Designing a small helical binder for a bacterial mRNA interferase

The chemical problem at this site is to cover greasy side chains that lie right beside polar ones. The target, a bacterial mRNA interferase, presents leucines, isoleucines and a valine among serines, threonines and arginines, on a surface assembled from helices, strands and loops. Burying hydrocarbon is usually favorable, but burying a polar group is costly unless it finds a partner.

The target sequence is: MNLYSRGDVVLVDLSNGTPNSTSQFVSPAVVISSDTLNANLDTLIVCPIVDANGISESRIGATFLPQDVTGLGKNSIILSFQIRSIDRNRIIRRVGSLPALYMEQVQDGVSAALELH

The starting design, a 93-residue minibinder, is: MSIEELLEEGSDDVDEFVDELIKLFEEGKFEEGELFLARIYKRDPELAKDVAKRLKEKVENGEIEGLSPESRKKILKIIITILIHVIVQLLNN

In silico complex, binder last:
Amino acid sequence: MNLYSRGDVVLVDLSNGTPNSTSQFVSPAVVISSDTLNANLDTLIVCPIVDANGISESRIGATFLPQDVTGLGKNSIILSFQIRSIDRNRIIRRVGSLPALYMEQVQDGVSAALELH
Amino acid sequence: MSIEELLEEGSDDVDEFVDELIKLFEEGKFEEGELFLARIYKRDPELAKDVAKRLKEKVENGEIEGLSPESRKKILKIIITILIHVIVQLLNN
């Protein structure tokens, strides 16, 4: 019965098989679906977050997140072109939330990828 | 016909759903309109896609009367959010 909000940074179990497995495929992602849909659908829409690997610049589809912003403890990049639908049962826990400025960049990338302006 | 009646009858008529959603948005009932779109999506994602696209066209063409710029943005955000769900769900099939 956990409700997640747009902008939440969550850990997601991407393993094949049952949700909540302790596999090596646990990955961070940001919730981009609306609070209303998150409360009413079985799935949420997320964008994955990856290690920045020395990159510190944003571009369309790749939003840089300084280590202090996300609760992840490392510099990261949101891949807003890699949009995923996940079952809510795959979410292990929330680890933080993005400020609105970062969510605006992510939304711009999602809209560009899907040609939705 | 009301939202509940359209859903209960299993209507597939895109224009009937669009007309009812436009009434809700003209009345400022944005959360109720988004819930209605979610219910259409849960029943039939392809129908929800067609409804959302037709709504987007009507909003962009100025066919929803009395909207402030803020309300217009809010409606477009609702429409785009449901389209993201539809597109991603259909690709994952």

Nothing here is measured in a lab: the structures are computed, and each outcome is a prediction.

The binder approaches with two helices. Its third helix sets Glu34, Leu35, Tyr41 and Lys42 against the target stretch from Ser34 to Leu41. Its fifth helix, through residues 80 to 88, reaches the target's Leu37, Ile45, Val110, Leu114 and Leu116, among others. Each candidate carries one or two swaps in the binder and is compared with the working design, the best one so far.

With A38H+I84T, the predicted interaction with the target suffers badly. Ala38 had only grazed the target's Leu37 and Leu41, while Ile84 lay against its Ile45, Val110 and Leu114. The candidate has no reliable docked arrangement. A hydroxyl in a greasy patch and a bulky ring in place of a methyl are both plausible causes, and the starting design stays.

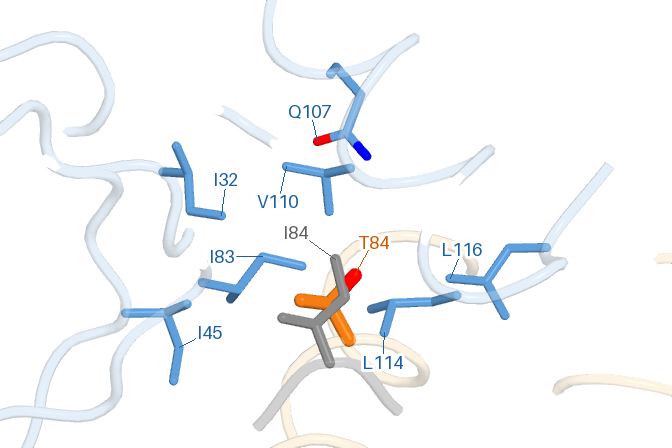
I84T near the target's Ile45, Val110 and Leu114, with the old side chain gray, the new one orange and target residues blue. Dashes in these pictures mark polar contacts in a single prediction; some don't hold up in repeat predictions, and the text doesn't count them.

When E34Q+A38D is modeled, the complex is greatly destabilized. The binder's Glu34 had hydrogen-bonded to the target's Ser34 and rested against its Thr36 and Leu37; now the binder cannot be placed with confidence. Glutamine removes a charge from that bond, and Asp38 adds one beside target leucines. Either could be responsible.

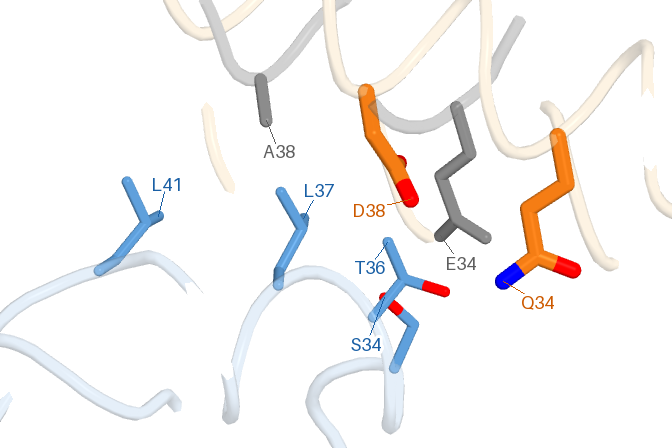
E34Q+A38D with the target's Ser34, Thr36, Leu37 and Leu41.

Introduced alone, E34S is predicted to loosen binding sharply, again leaving no trustworthy arrangement. This time the loss belongs to one position. Serine can form hydrogen bonds, but it is probably too short to reach the target's Ser34 or cover Thr36 and Leu37 as glutamate does.

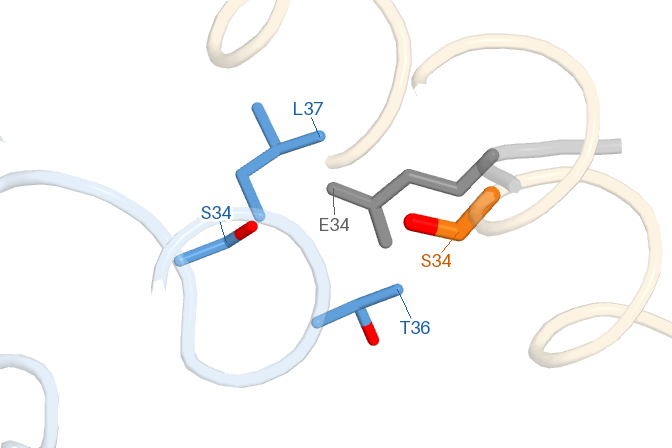
E34S beside the target's Ser34, Thr36 and Leu37.

The modeled interaction suffers with K77M+I80V, and the docking becomes uncertain. Lys77, on the fifth helix, had no lasting contact, whereas Ile80 leaned on the target's Leu116. Trimming that hydrophobic contact is the more obvious suspect, although the pair cannot be separated. Neither swap is kept.

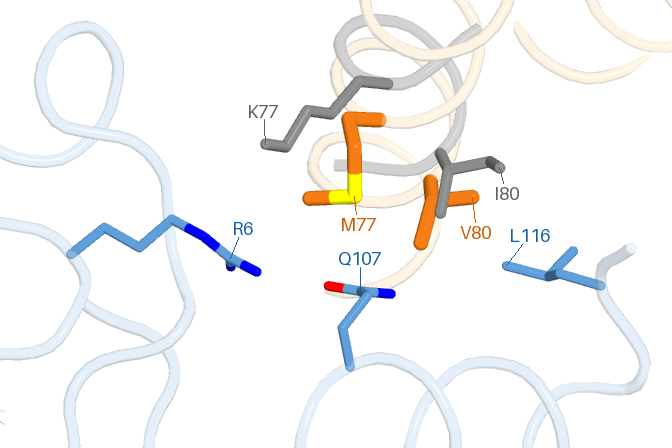
K77M+I80V with the target's Arg6, Gln107 and Leu116.

When I82M is modeled, the complex is greatly stabilized. Methionine touches the target's Leu37, just as isoleucine did, and the changes appear nearby. The binder's His85 gains hydrogen bonds to the target's Thr43, including its backbone, and a contact with Leu44, while Ile84 leaves the target's Ile45. A flexible, unbranched side chain may let the fifth helix settle differently. This candidate becomes the working design.

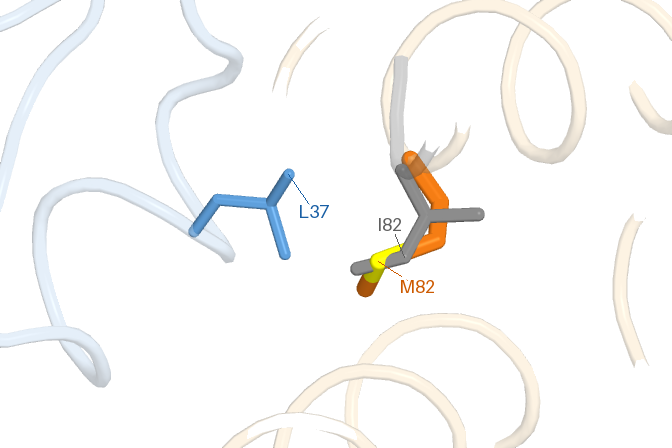
I82M next to the target's Leu37.

Built into the working design, Y41V+I84V weakens predicted binding by a wide margin. Both valines keep their partners: the target's Leu41 for position 41, and its Val110 and Leu114 for position 84. However, the binder's Thr81 leaves the target's Leu37, His85 loses its bond to the Thr43 backbone, and Gln89 loses one to the target's Ser85. Smaller side chains may shift how the helices sit, so the pair is set aside.

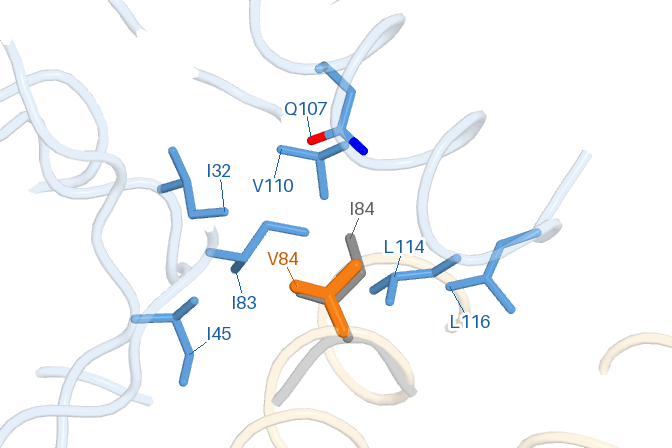
I84V near the target's Val110, Leu114 and Leu116.

The predicted interaction benefits from K77R+T81D. Thr81 had touched the target's Ser34 and Leu37. Aspartate gives up Leu37, keeps Ser34 and forms a salt bridge with the target's Arg6. Position 77 remains a positive charge close to that same arginine, so the new charge pairing is the likelier explanation, though it is not tested alone. Both swaps are carried forward.

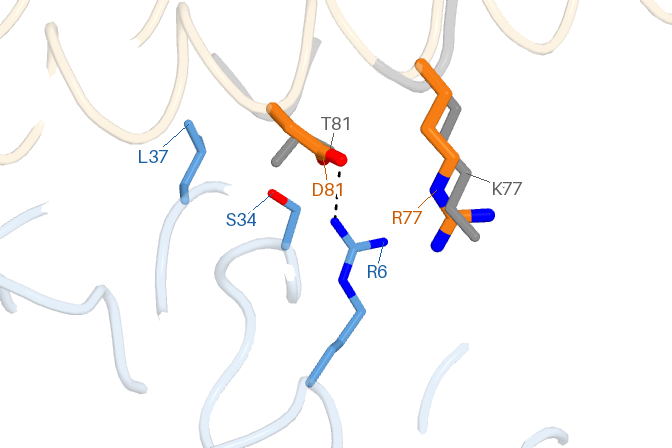
K77R+T81D with the target's Arg6, Ser34 and Leu37.

Modeling E31D+K42E gives a less stable complex. On the third helix, position 31 loses its faint touch on the target's Thr36. Position 42 still meets the target's Leu41 but no longer bonds to the backbone of Asn40, as expected if lysine was donating to a carbonyl oxygen, which glutamate cannot normally do. Contacts gained between the binder's Leu35 and Arg77 and the target's Asn40 and Gln107, respectively, do not appear to compensate.

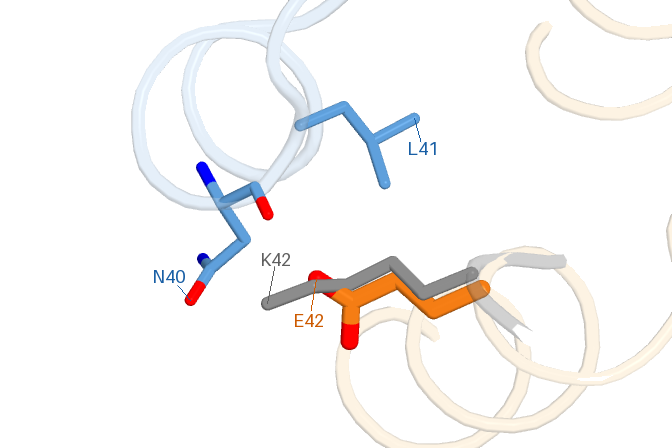
K42E beside the target's Asn40 and Leu41.

Added to the working design, K56N+R77F is expected to loosen binding severely. Lys56, on the fourth helix, had merely brushed the target's His117, and Arg77 sat near the like charge of its Arg6. Removing that repulsion might seem helpful, yet no dependable complex emerges. The old contacts do not explain this result.

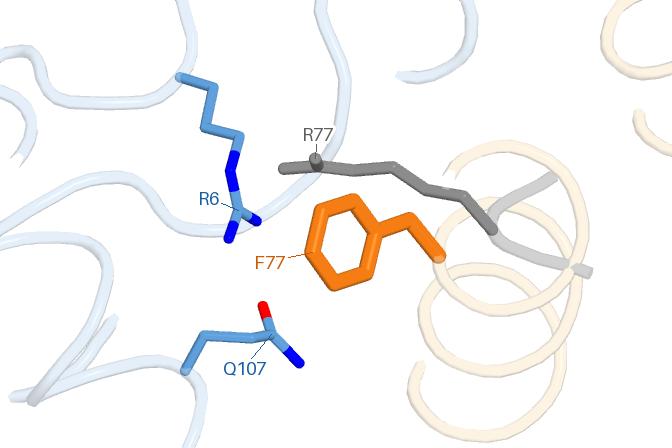
R77F with the target's Arg6 and Gln107.

With Y41A, the computed interaction suffers heavily. Tyrosine had covered the target's Leu41, and alanine makes no steady contact. The neighboring Lys42 also loses its hold on the target's Asn40 and Leu41, and Gln89 its bond to the target's Ser85, although Asn92 now leans on that serine. The large ring seems to support the interface beyond its own contact, consistent with the earlier valine candidate.

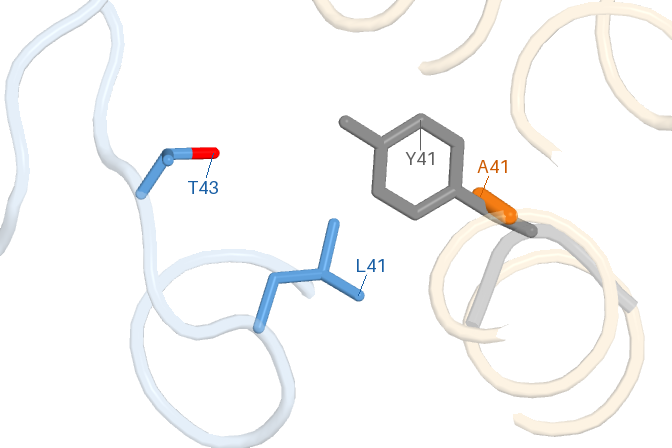
Y41A near the target's Leu41 and Thr43.

When I84W+H85T is modeled, the complex is strongly destabilized and has no convincing arrangement. Ile84 had fitted against the target's Val110 and Leu114, while His85 combined hydrogen bonds to Thr43 with contacts to the target's Leu41, Leu44 and Ile45. Tryptophan may be too large for the first role, and threonine too short for the second.

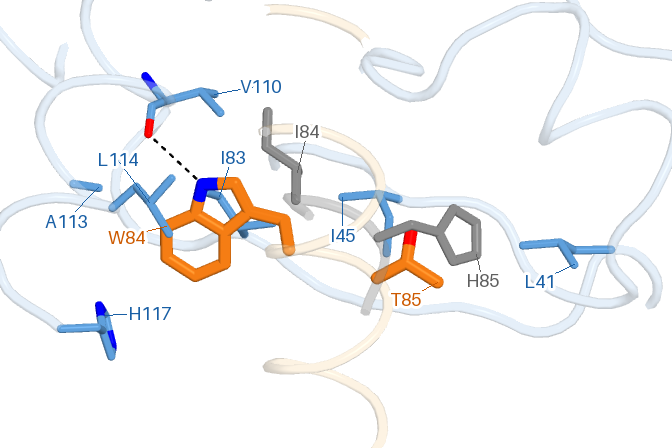
I84W+H85T with the target's Leu41, Ile45, Val110 and Leu114.

Engineered into the working design, K56V+V88T greatly loosens predicted binding. Position 56 loses its slight contact with the target's His117. Val88 had nestled among the target's Ile45, Ile83, Arg84 and Ser85, but threonine retains only Ser85. The binder's Asp81 also parts from the target's Arg6 and Ser34, and Leu83 from its Leu116. Threonine is about the size of valine, so if position 88 is the cause, polarity is the likely problem.

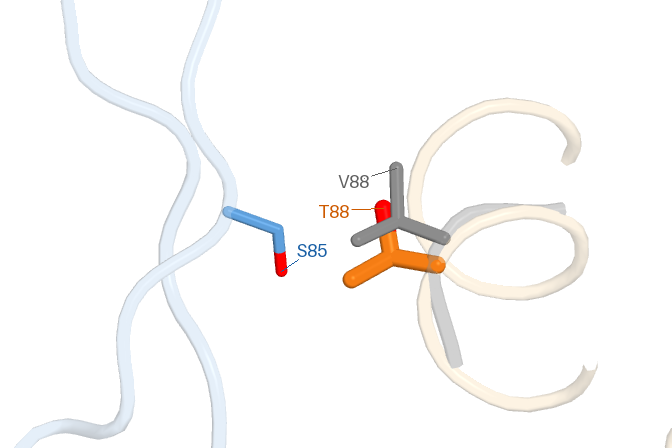
V88T beside the target's Ser85, with the old binder laid onto the new pose.

The modeled interaction suffers greatly with D81I. Isoleucine touches the target's Ser33, giving up both the Arg6 salt bridge and the Ser34 contact. The binder's Ile80 gains the target's Leu114, but Ile84 loses Val110 and Leu114, and Leu83 loses Leu116. This single swap supports the inference that aspartate helps position the fifth helix, and Asp81 stays.

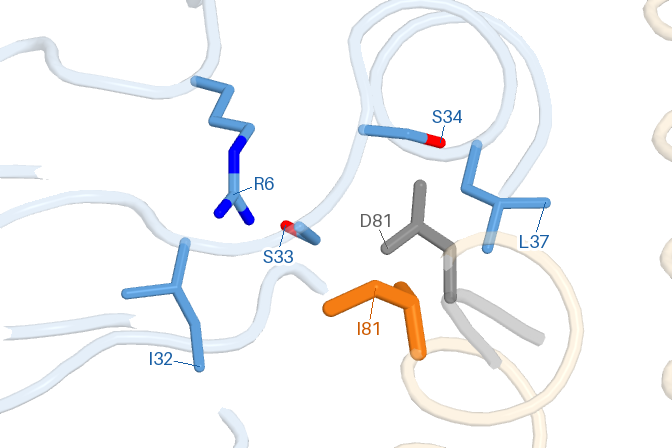
D81I with the target's Arg6, Ser33 and Ser34.

When E34L+L83Y is modeled, the complex is much less stable, and the binder finds no reliable position. Leucine at 34 cannot hydrogen-bond to the target's Ser34, and tyrosine at 83 may crowd the target's Leu116, which the original leucine touched. The serine result makes position 34 suspect without clearing position 83.

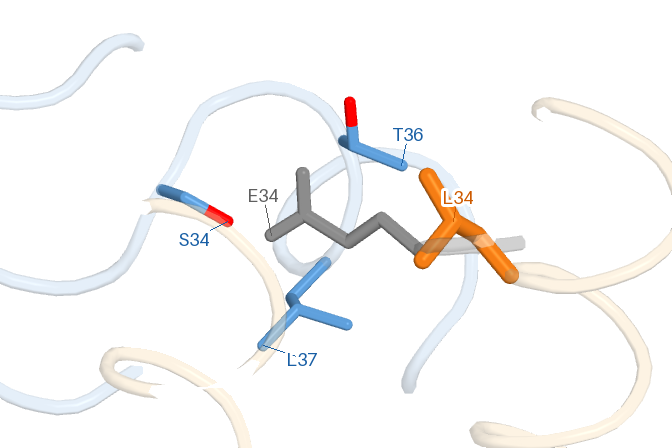
E34L near the target's Ser34, Thr36 and Leu37.

Introduced together, A38V+N92Q tighten predicted binding. Ala38 had skimmed the target's Leu37, Asn40 and Leu41, whereas valine sits properly against Leu41. Glutamine at 92 keeps the hydrogen bond to the backbone of the target's Ser85 and adds close contact with that residue. Both modest enlargements plausibly fill spare room, so the credit cannot be divided. The binder's Met82 loses the target's Leu37, but this candidate becomes the working design.

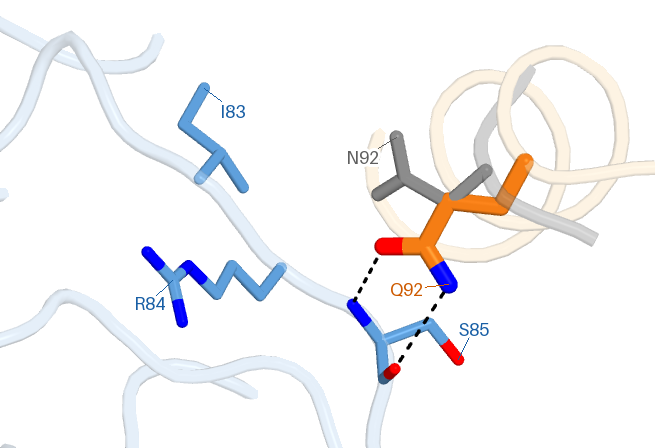
N92Q with the target's Ile83, Arg84 and Ser85.

With I80E, the predicted interaction suffers severely, and no credible docking remains. By now Ile80 only lightly touches the target's Ser111 and Leu116. A light contact can still lie in a place that resists charge, and glutamate may have to shed water here without finding a partner.

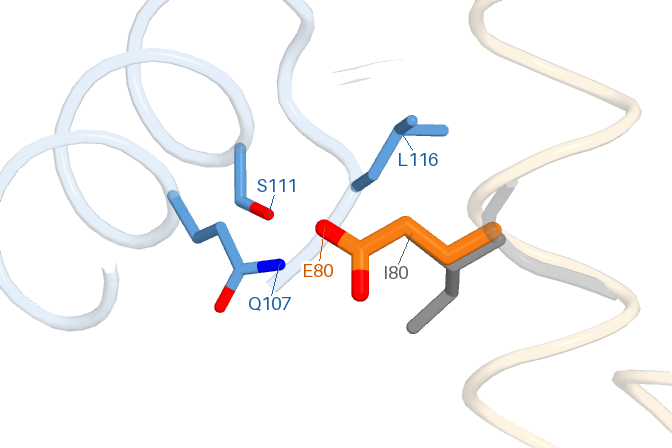
I80E near the target's Ser111 and Leu116, with the variant laid onto the earlier design's pose.

Modeling K42F destabilizes the complex markedly. Phenylalanine still meets the target's Leu41, but the bond to the Asn40 backbone disappears, and the binder's Val38 loses its own contact with Leu41. Glutamate here lost the same bond, which suggests that this position needs a donor as well as a hydrocarbon surface.

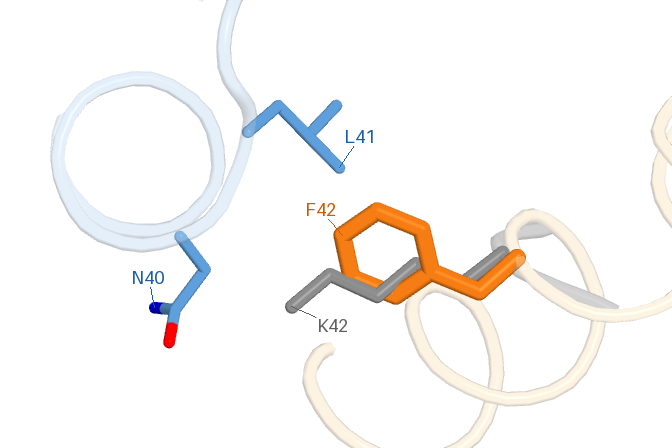
K42F beside the target's Asn40 and Leu41.

Placed in the working design, I87V loosens predicted binding. Ile87, on the fifth helix, had grazed the target's Leu114 and Leu116; valine grazes only Leu114. Even this marginal hydrophobic cover seems to count, and isoleucine is retained.

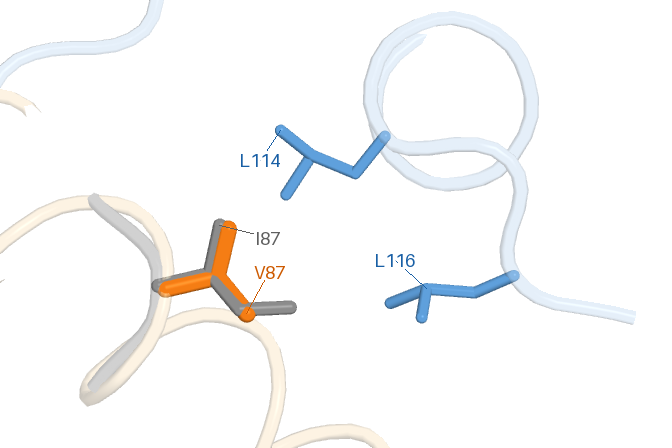
I87V with the target's Leu114 and Leu116.

The best design overall therefore combines A38V+K77R+T81D+I82M+N92Q. It is predicted to bind far better than the start, and its interface is modeled with confidence.

Its sequence is: MSIEELLEEGSDDVDEFVDELIKLFEEGKFEEGELFLVRIYKRDPELAKDVAKRLKEKVENGEIEGLSPESRKKILRIIIDMLIHVIVQLLQN

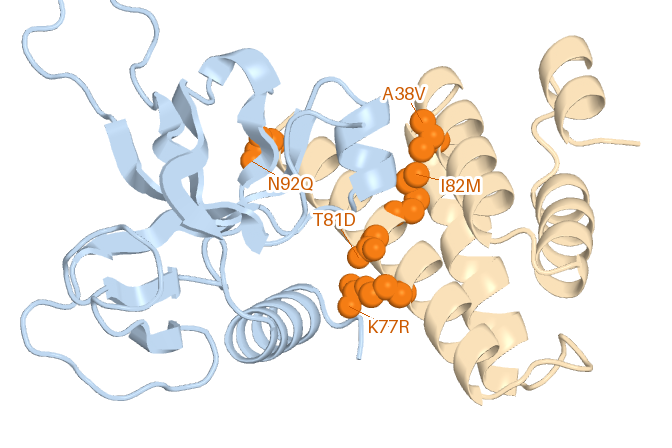
The whole final complex, with the target pale blue, the binder pale orange and side chains that differ from the start as orange spheres.

The predictions favor a binder that covers this target's greasy patches with closely sized side chains and pairs the polar groups beside them. On the third helix, that means Glu34 bonding to the target's Ser34 and Thr36, Val38 and the large Tyr41 covering its Leu41, and Lys42 reaching the Asn40 backbone.

On the fifth helix, the predictions favor a flexible methionine at 82 and aspartate at 81, facing the target's Arg6. The binder's Leu83 and Ile84 cover the target's Leu116, Val110 and Leu114, with Ile80 and Ile87 best left as they are. His85 bonds to the target's Thr43, Val88 sits against its Ile45 and Ile83, and Gln89 and Gln92 bond to its Ser85. The evidence for binder positions 38, 83, 84, 85, 88 and 92 comes from paired swaps and is less direct.

The modeled outcomes argue against shortening Glu34, Tyr41 or Ile87, putting a negative charge at 80, and trading the polar contacts at 42 or 81 for hydrophobic bulk.